The target was the bacterial cell division protein ZapA: MSIMQKPIEVTILGQKFVIKSDSDESYVREVAAFVDQKMNDVLQKTKSVSNLNVAILSAMNIADEYFSYKKKKDQSVQAVEKKIGEMIELVDLHL

The starting antibody Fv, numbered sequentially along each chain, was: VH: QVQLVQSGAEVKKPGASVKVSCKASGYPFTFYPIHWVRQAPGQRLEWMGDILPFDGDTGYNQKFKGRVTITRDTSASTAYMELSSLRSEDTAVYYCAREFTGGSVSWGQGTLVTVSS VL: DIVMTQSPLSLPVTPGEPASISCRSRQSLLTWLGIARLAWYLQKPGQSPQLLIYKGSDRASGVPDRFSGSGSGTDFTLKISRVEAEDVGVYYCFQSLYFPDTFGGGTKLEIK

Predicted starting complex, target first:
Amino acid sequence: MSIMQKPIEVTILGQKFVIKSDSDESYVREVAAFVDQKMNDVLQKTKSVSNLNVAILSAMNIADEYFSYKKKKDQSVQAVEKKIGEMIELVDLHL
Amino acid sequence: QVQLVQSGAEVKKPGASVKVSCKASGYPFTFYPIHWVRQAPGQRLEWMGDILPFDGDTGYNQKFKGRVTITRDTSASTAYMELSSLRSEDTAVYYCAREFTGGSVSWGQGTLVTVSS
Amino acid sequence: DIVMTQSPLSLPVTPGEPASISCRSRQSLLTWLGIARLAWYLQKPGQSPQLLIYKGSDRASGVPDRFSGSGSGTDFTLKISRVEAEDVGVYYCFQSLYFPDTFGGGTKLEIK
């Protein structure tokens, strides 16, 4: 049913795009704002005049942040597992 | 204009709990981690934990695990840090900070929590 | 926990002269793309910390170009080319690659 996919206009790097989505409008606008901020940070740090180069670098940075987050999350889980293991050994010693 | 506005100073007795709020504005709150950092008088900055508002996923420094709870209300663009079973050594200024890309670009003004017996 | 070793602990500097602060870790702070998860903060007296450098070498918005960050995967340096009176405060390095996140011990920069 096409009426559930609303056209949402967003601005990224000063250019307007229309995104058709059945997602909540505020969510779509937040994602666009997030991407826009990442791209503007890249634009300010490079002297590239190409929007394509900025987009590629931004995609690489976002991917790097994602994989770094996953890796750090695994470390957080391992720290909890280690603490639980130490507690289990203490219980065993008292049995 | 990114702003993180924290709740006011608190005075607590040992054994009590404190909940500090951090209201964010000026950026897409959902997708940027919020860190909680404290600083006891004359001491270094100390990382307590963080939260990703998107799914509420948290990471706690094990030094504080069991006493620290970090939450958020996405509709209010607000993060919270609650520290329970307070001790005198928990007297510190508590900061929230918004991470951008490996660096916390915006910091709250700080909330002094004084724990006195 | 990853220990971030800063030196010096105290750094008296005459205005107009350069300053250099070191931060070291035992493990590399580089992501798989070679991006450093290393930041530098300044905390001026009575203020919240402010970001100076992220990704090891990128200046945060509004930070003067007299501040520069450099380093390898384990050794990082913050340099101030000409110290001004407003640069007084405590400088912290911070790593966010390994859980838990950790700060260095701080370097107090003083005029004179």

All structures and binding outcomes here were computed from predicted complexes rather than measured.

The first variant was heavy T30R + light L97Y. Heavy T30, in CDR-H1, hydrogen-bonded to target E30, while light L97, in CDR-L3, only grazed target K72 and Q75. Predicted affinity rose, and this variant became the parent sequence. The arginine formed a salt bridge with target E30 and lay against target Y27, and the tyrosine rested on target K71. Charge pairing and broader packing could both have helped, but their effects were not separated.

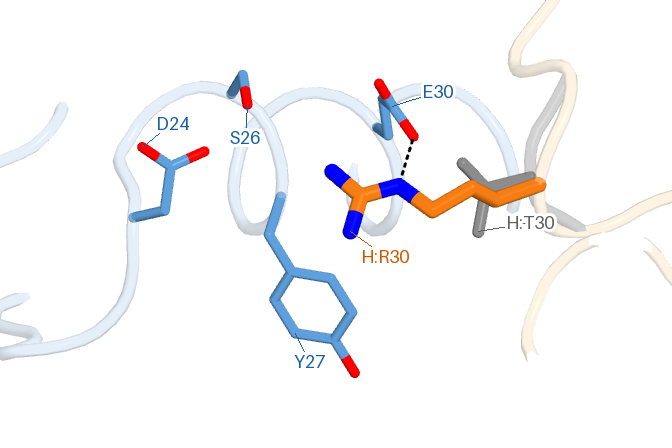
Heavy T30R is shown near target S26, Y27 and E30, with the old side chain gray, the new one orange and the target's residues blue. Each close-up shows one of several predicted models, with close polar atoms joined by dashes; the discussion ignores those that don't recur across predictions.

In light R37G + Y97E, the edits replaced a CDR-L1 arginine that brushed target E65 and S68, and the tyrosine resting on target K71. The variant underperformed in silico and was dropped. Glycine made no steady contact, while glutamate formed a salt bridge with target K71. That charge pair apparently could not make up for removing the ring and the arginine.

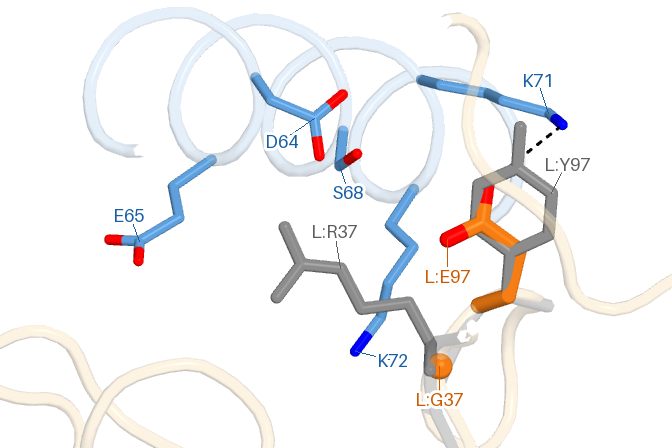
Light Y97E and R37G are shown with target D64, E65, S68, K71 and K72.

Heavy F100S changed a CDR-H3 residue that lay across target Q37, K38 and D41. Predicted affinity fell, so the phenylalanine stayed. Serine had no lasting contact with the target, and the hydrogen bond from light Y54 to target D41 also disappeared. The ring probably covered the nonpolar stems of these polar side chains and steadied the neighboring contacts.

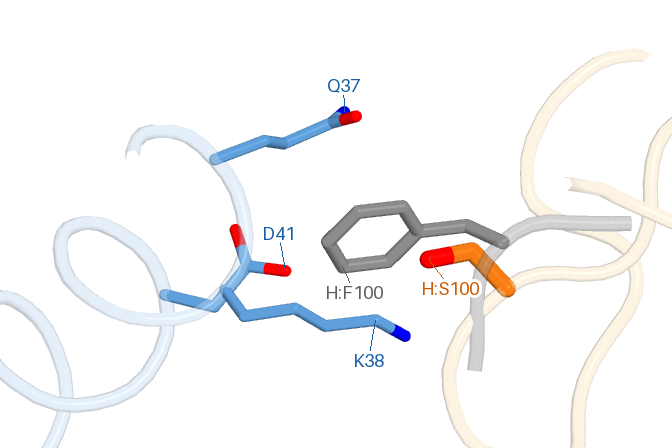
Heavy F100S is shown with target Q37, K38 and D41.

Light L33Q + F99D altered two separate patches. Light L33, in CDR-L1, sat against target M60 and D64. Light F99, in CDR-L3, touched target Q75 and S76 and hydrogen-bonded to Q75 through the backbone. This was a far poorer predicted binder and was discarded. No reliable binding geometry emerged, so its contacts could not be read. Making both hydrophobic residues polar may have removed too much packing, although either edit could have been responsible.

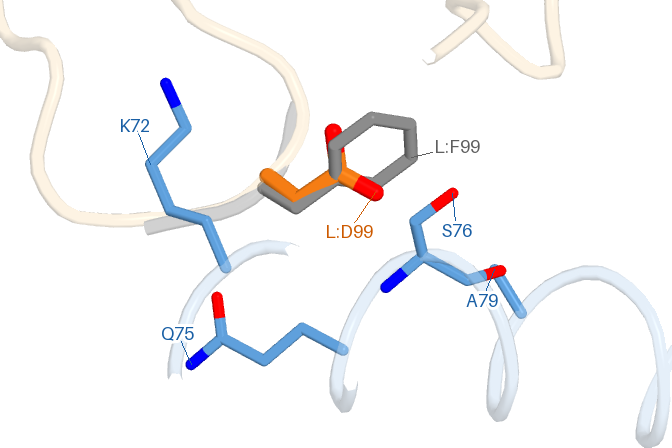
Light F99D is overlaid on the parent's pose beside target K72, Q75, S76 and A79.

Light Y54F removed the hydroxyl from a framework tyrosine that hydrogen-bonded to target D41 and leaned on target K45. The edit was computed to be strongly unfavorable, and the tyrosine was retained. The antibody could no longer be placed on the target with confidence. Since the ring was preserved, the likely cause was the missing hydrogen bond to the aspartate.

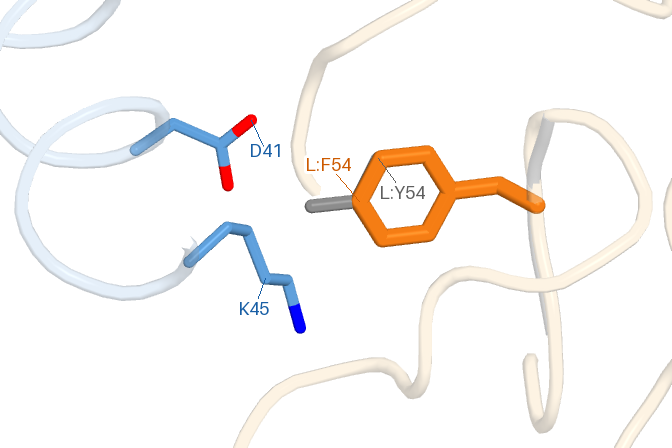
Light Y54F is overlaid on the parent's pose beside target D41 and K45.

Heavy P28D replaced a CDR-H1 proline nestled against target E30, A33 and Q37. The variant ranked much lower and was set aside. Its position on the target was also uncertain. In the parent's geometry, aspartate would have brought a negative charge near target E30 and offered little to the methyl group of target A33.

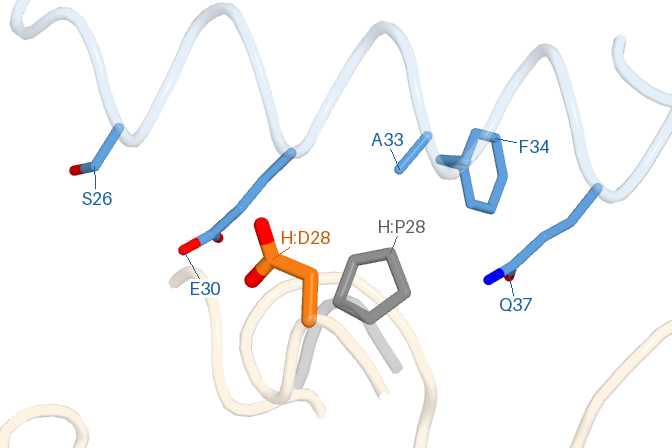
Heavy P28D is overlaid on the parent's pose beside target E30, A33, F34 and Q37.

Heavy P28Y put a tyrosine at the same site, in place of the proline touching target E30, A33 and Q37. It outperformed the parent sequence in silico and replaced it. The ring lay on target E30 and A33, although several contacts with target Q37 were lost. Together with the aspartate result, this suggested that the site favored a broad, uncharged surface and did not require proline's rigidity.

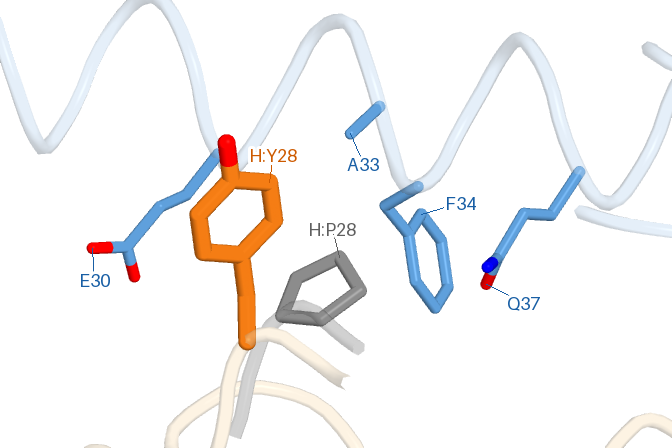
Heavy P28Y is shown with target E30, A33, F34 and Q37.

The next variant was heavy P33F + F54H + T101N. Heavy P33, in CDR-H1, had no steady target contact; heavy F54, in CDR-H2, touched target Y27; and heavy T101, in CDR-H3, hydrogen-bonded to target E65. The combination was a better predicted binder and became the parent sequence. The new phenylalanine reached target Y69, histidine kept the contact with target Y27, and asparagine hydrogen-bonded to target K38 and D41. An amide can both accept from lysine and donate to aspartate, which plausibly suited this site, but the added aromatic packing could equally have explained the gain.

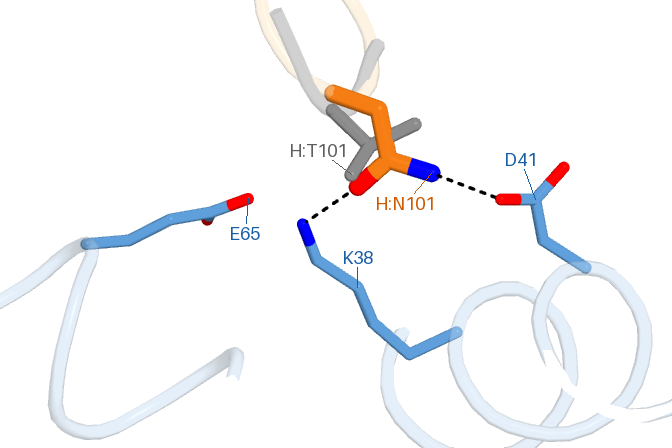
Heavy T101N is shown with target K38, D41 and E65.

Heavy Y27S + L52F changed residues in CDR-H1 and CDR-H2, neither of which consistently touched the target. Predicted affinity was essentially unchanged, and the parent sequence stood. The replacements also stayed out of contact, which probably explained their lack of effect despite small shifts elsewhere.

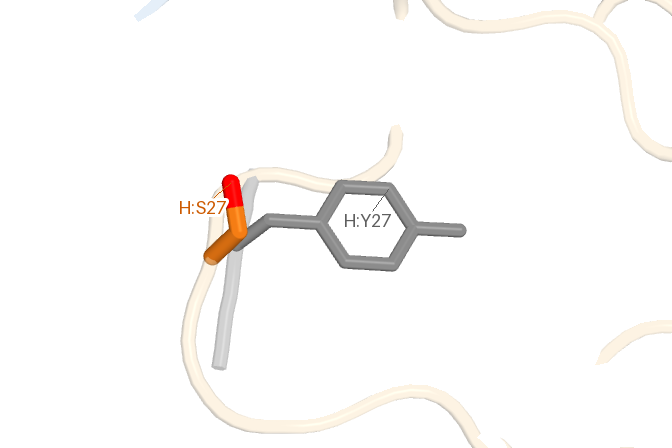
Heavy Y27S is shown with no target residue close enough to be drawn.

Heavy G103A + light F99L paired an edit at a noncontacting CDR-H3 glycine with one at the phenylalanine that now touched target Q75, S76 and A79. The variant ranked about level and was not adopted. Alanine made no steady contact. Leucine kept the backbone hydrogen bond to target Q75 and the packing on S76, suggesting that a smaller hydrophobic side chain could suffice.

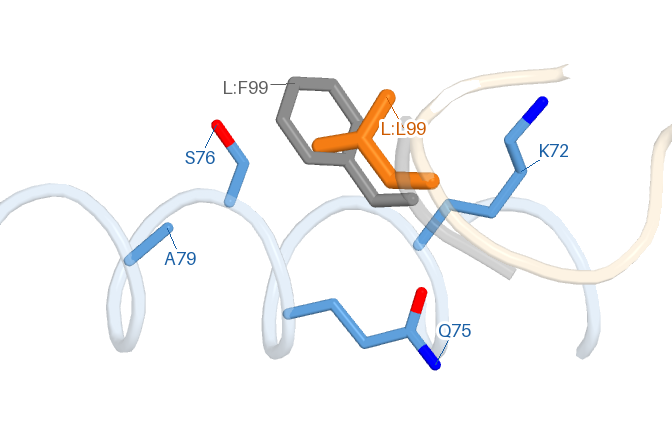
Light F99L is shown with target K72, Q75, S76 and A79.

Heavy Y32H + F100N changed two aromatics around target Q37. Heavy Y32, in CDR-H1, hydrogen-bonded to it and packed against both it and target F34, while heavy F100 covered target Q37, K38 and D41. The pair was computed to be unfavorable and was not kept. Histidine scarcely reached target Q37, and asparagine hydrogen-bonded to it without reproducing the ring's packing. As with heavy F100S, light Y54 lost its bond to target D41. This again pointed to a need for bulk at heavy position 100, although the histidine may have shared the cost.

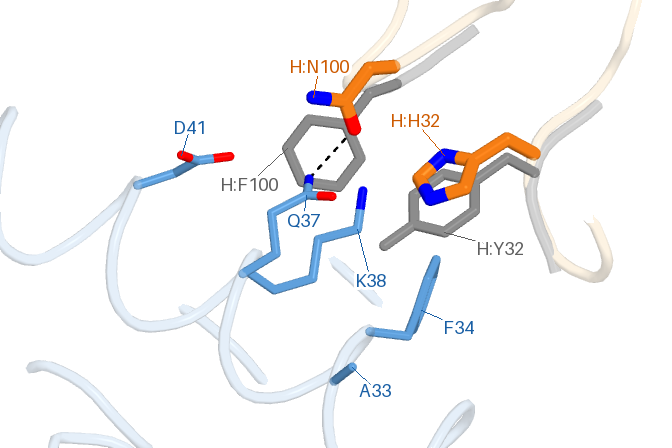
Heavy F100N and Y32H are shown with target F34, Q37, K38 and D41.

Light T31S removed a methyl group from a CDR-L1 threonine that packed against and hydrogen-bonded to target D64. Predicted affinity held roughly steady, and the threonine remained. Serine preserved the hydrogen bond without the packing, so the hydroxyl seemed to be the more useful feature.

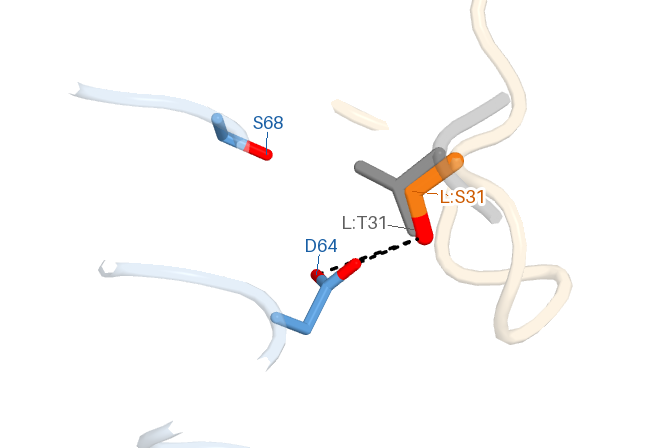
Light T31S is shown with target D64 and S68.

Heavy D57Y + R98Y replaced a CDR-H2 aspartate salt-bridged to target K73 and a CDR-H3 arginine that only skimmed target Q37. The variant ranked lower, leaving the parent sequence in place. Heavy Y57 lay against target Y69 and K73, and heavy Y98 hydrogen-bonded to target Q37. These contacts may not have repaid the loss of the salt bridge and of the adjacent backbone hydrogen bond between heavy T58 and target K73.

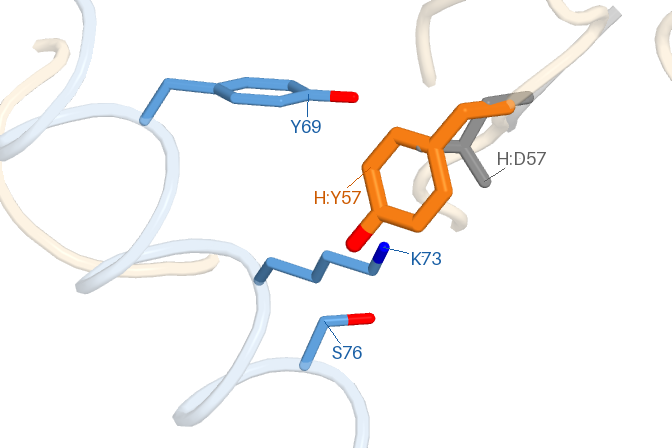
Heavy D57Y is shown with target Y69, K73 and S76.

In light L33Y + S96N + Y97H, the original leucine sat on target M60 and D64, the CDR-L3 serine grazed target K72, and the tyrosine packed on target K71 and formed a backbone hydrogen bond with it. Predicted affinity fell sharply, and the edits were rejected. Light Y33 touched target D64 but not M60, light N96 remained peripheral, and light H97 hardly engaged target K71 or Q75. Light T31 also lost its hydrogen bond to target D64. Weakening both light-chain patches probably mattered, but no single edit could be blamed.

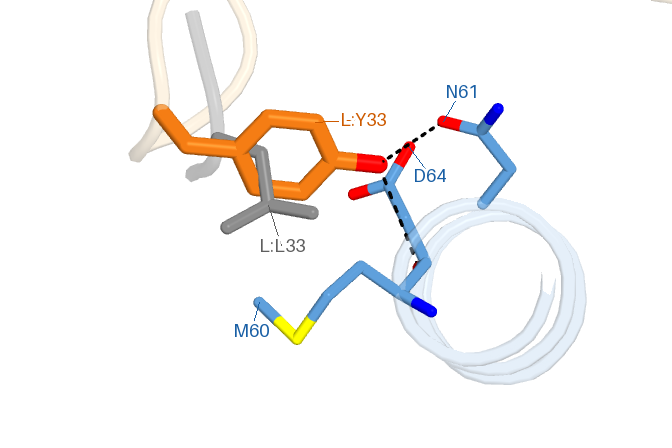
Light L33Y is shown with target M60, N61 and D64.

Light L33W + D58Q changed the same leucine on target M60 and D64, along with a CDR-L2 aspartate resting against target K45. The variant performed much like the parent sequence in silico and was not carried forward. Tryptophan spread across target L57, M60, N61 and D64 and hydrogen-bonded to N61, while glutamine made only glancing contact with target K45. A large ring could apparently fit here, but its extra contacts either added little or were offset by the other edit.

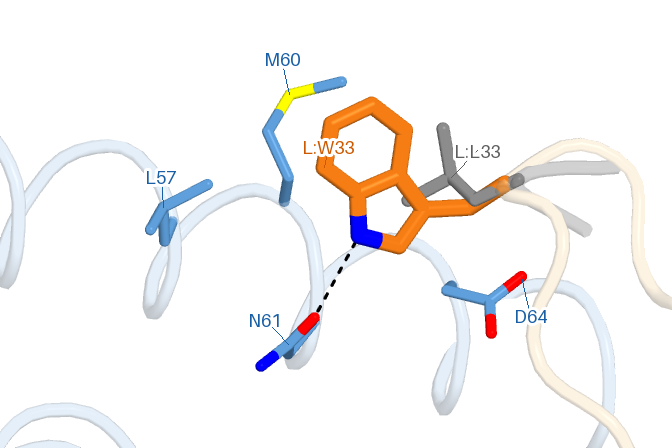
Light L33W is shown with target L57, M60, N61 and D64.

The best design carried heavy P28Y + T30R + P33F + F54H + T101N and light L97Y. It ranked far higher than the starting antibody, with moderate confidence in its predicted interface. Its sequence was: VH: QVQLVQSGAEVKKPGASVKVSCKASGYYFRFYFIHWVRQAPGQRLEWMGDILPHDGDTGYNQKFKGRVTITRDTSASTAYMELSSLRSEDTAVYYCAREFNGGSVSWGQGTLVTVSS VL: DIVMTQSPLSLPVTPGEPASISCRSRQSLLTWLGIARLAWYLQKPGQSPQLLIYKGSDRASGVPDRFSGSGSGTDFTLKISRVEAEDVGVYYCFQSYYFPDTFGGGTKLEIK

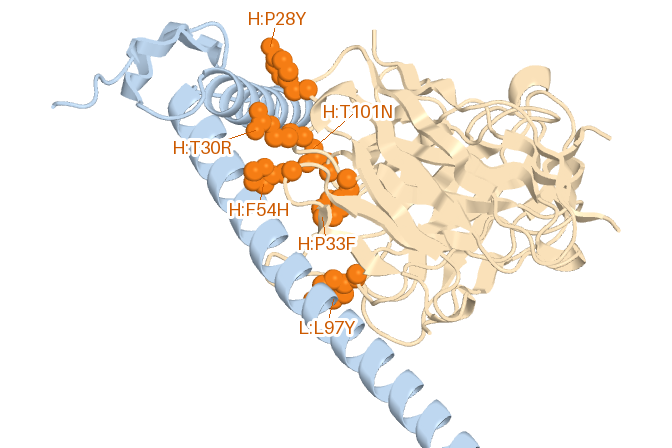
The whole final complex is shown with the target pale blue, the binder pale orange and side chains that differ from the start as orange spheres.

The predictions favored aromatic packing along ZapA's helices, supported by well-placed polar groups. Single edits gave the clearest evidence: tyrosine at heavy 28 over target E30 and A33, phenylalanine at heavy 100 across target Q37, K38 and D41, and the hydroxyl of light Y54 directed at target D41. Serine and threonine served about equally at light 31, each offering a hydroxyl to target D64.

Combined edits gave more tentative support to heavy R30 and D57 as charge partners for target E30 and K73, heavy N101 between target K38 and D41, and heavy Y32, heavy F33 and light Y97 against target F34, Y69 and K71, respectively. Light 33 tolerated leucine or tryptophan against target M60, and light 99 tolerated phenylalanine or leucine near target S76. The computed outcomes argued against an acid at heavy 28, small polar residues at heavy 100, removal of the light Y54 hydroxyl, and trading established packing for polar contacts alone.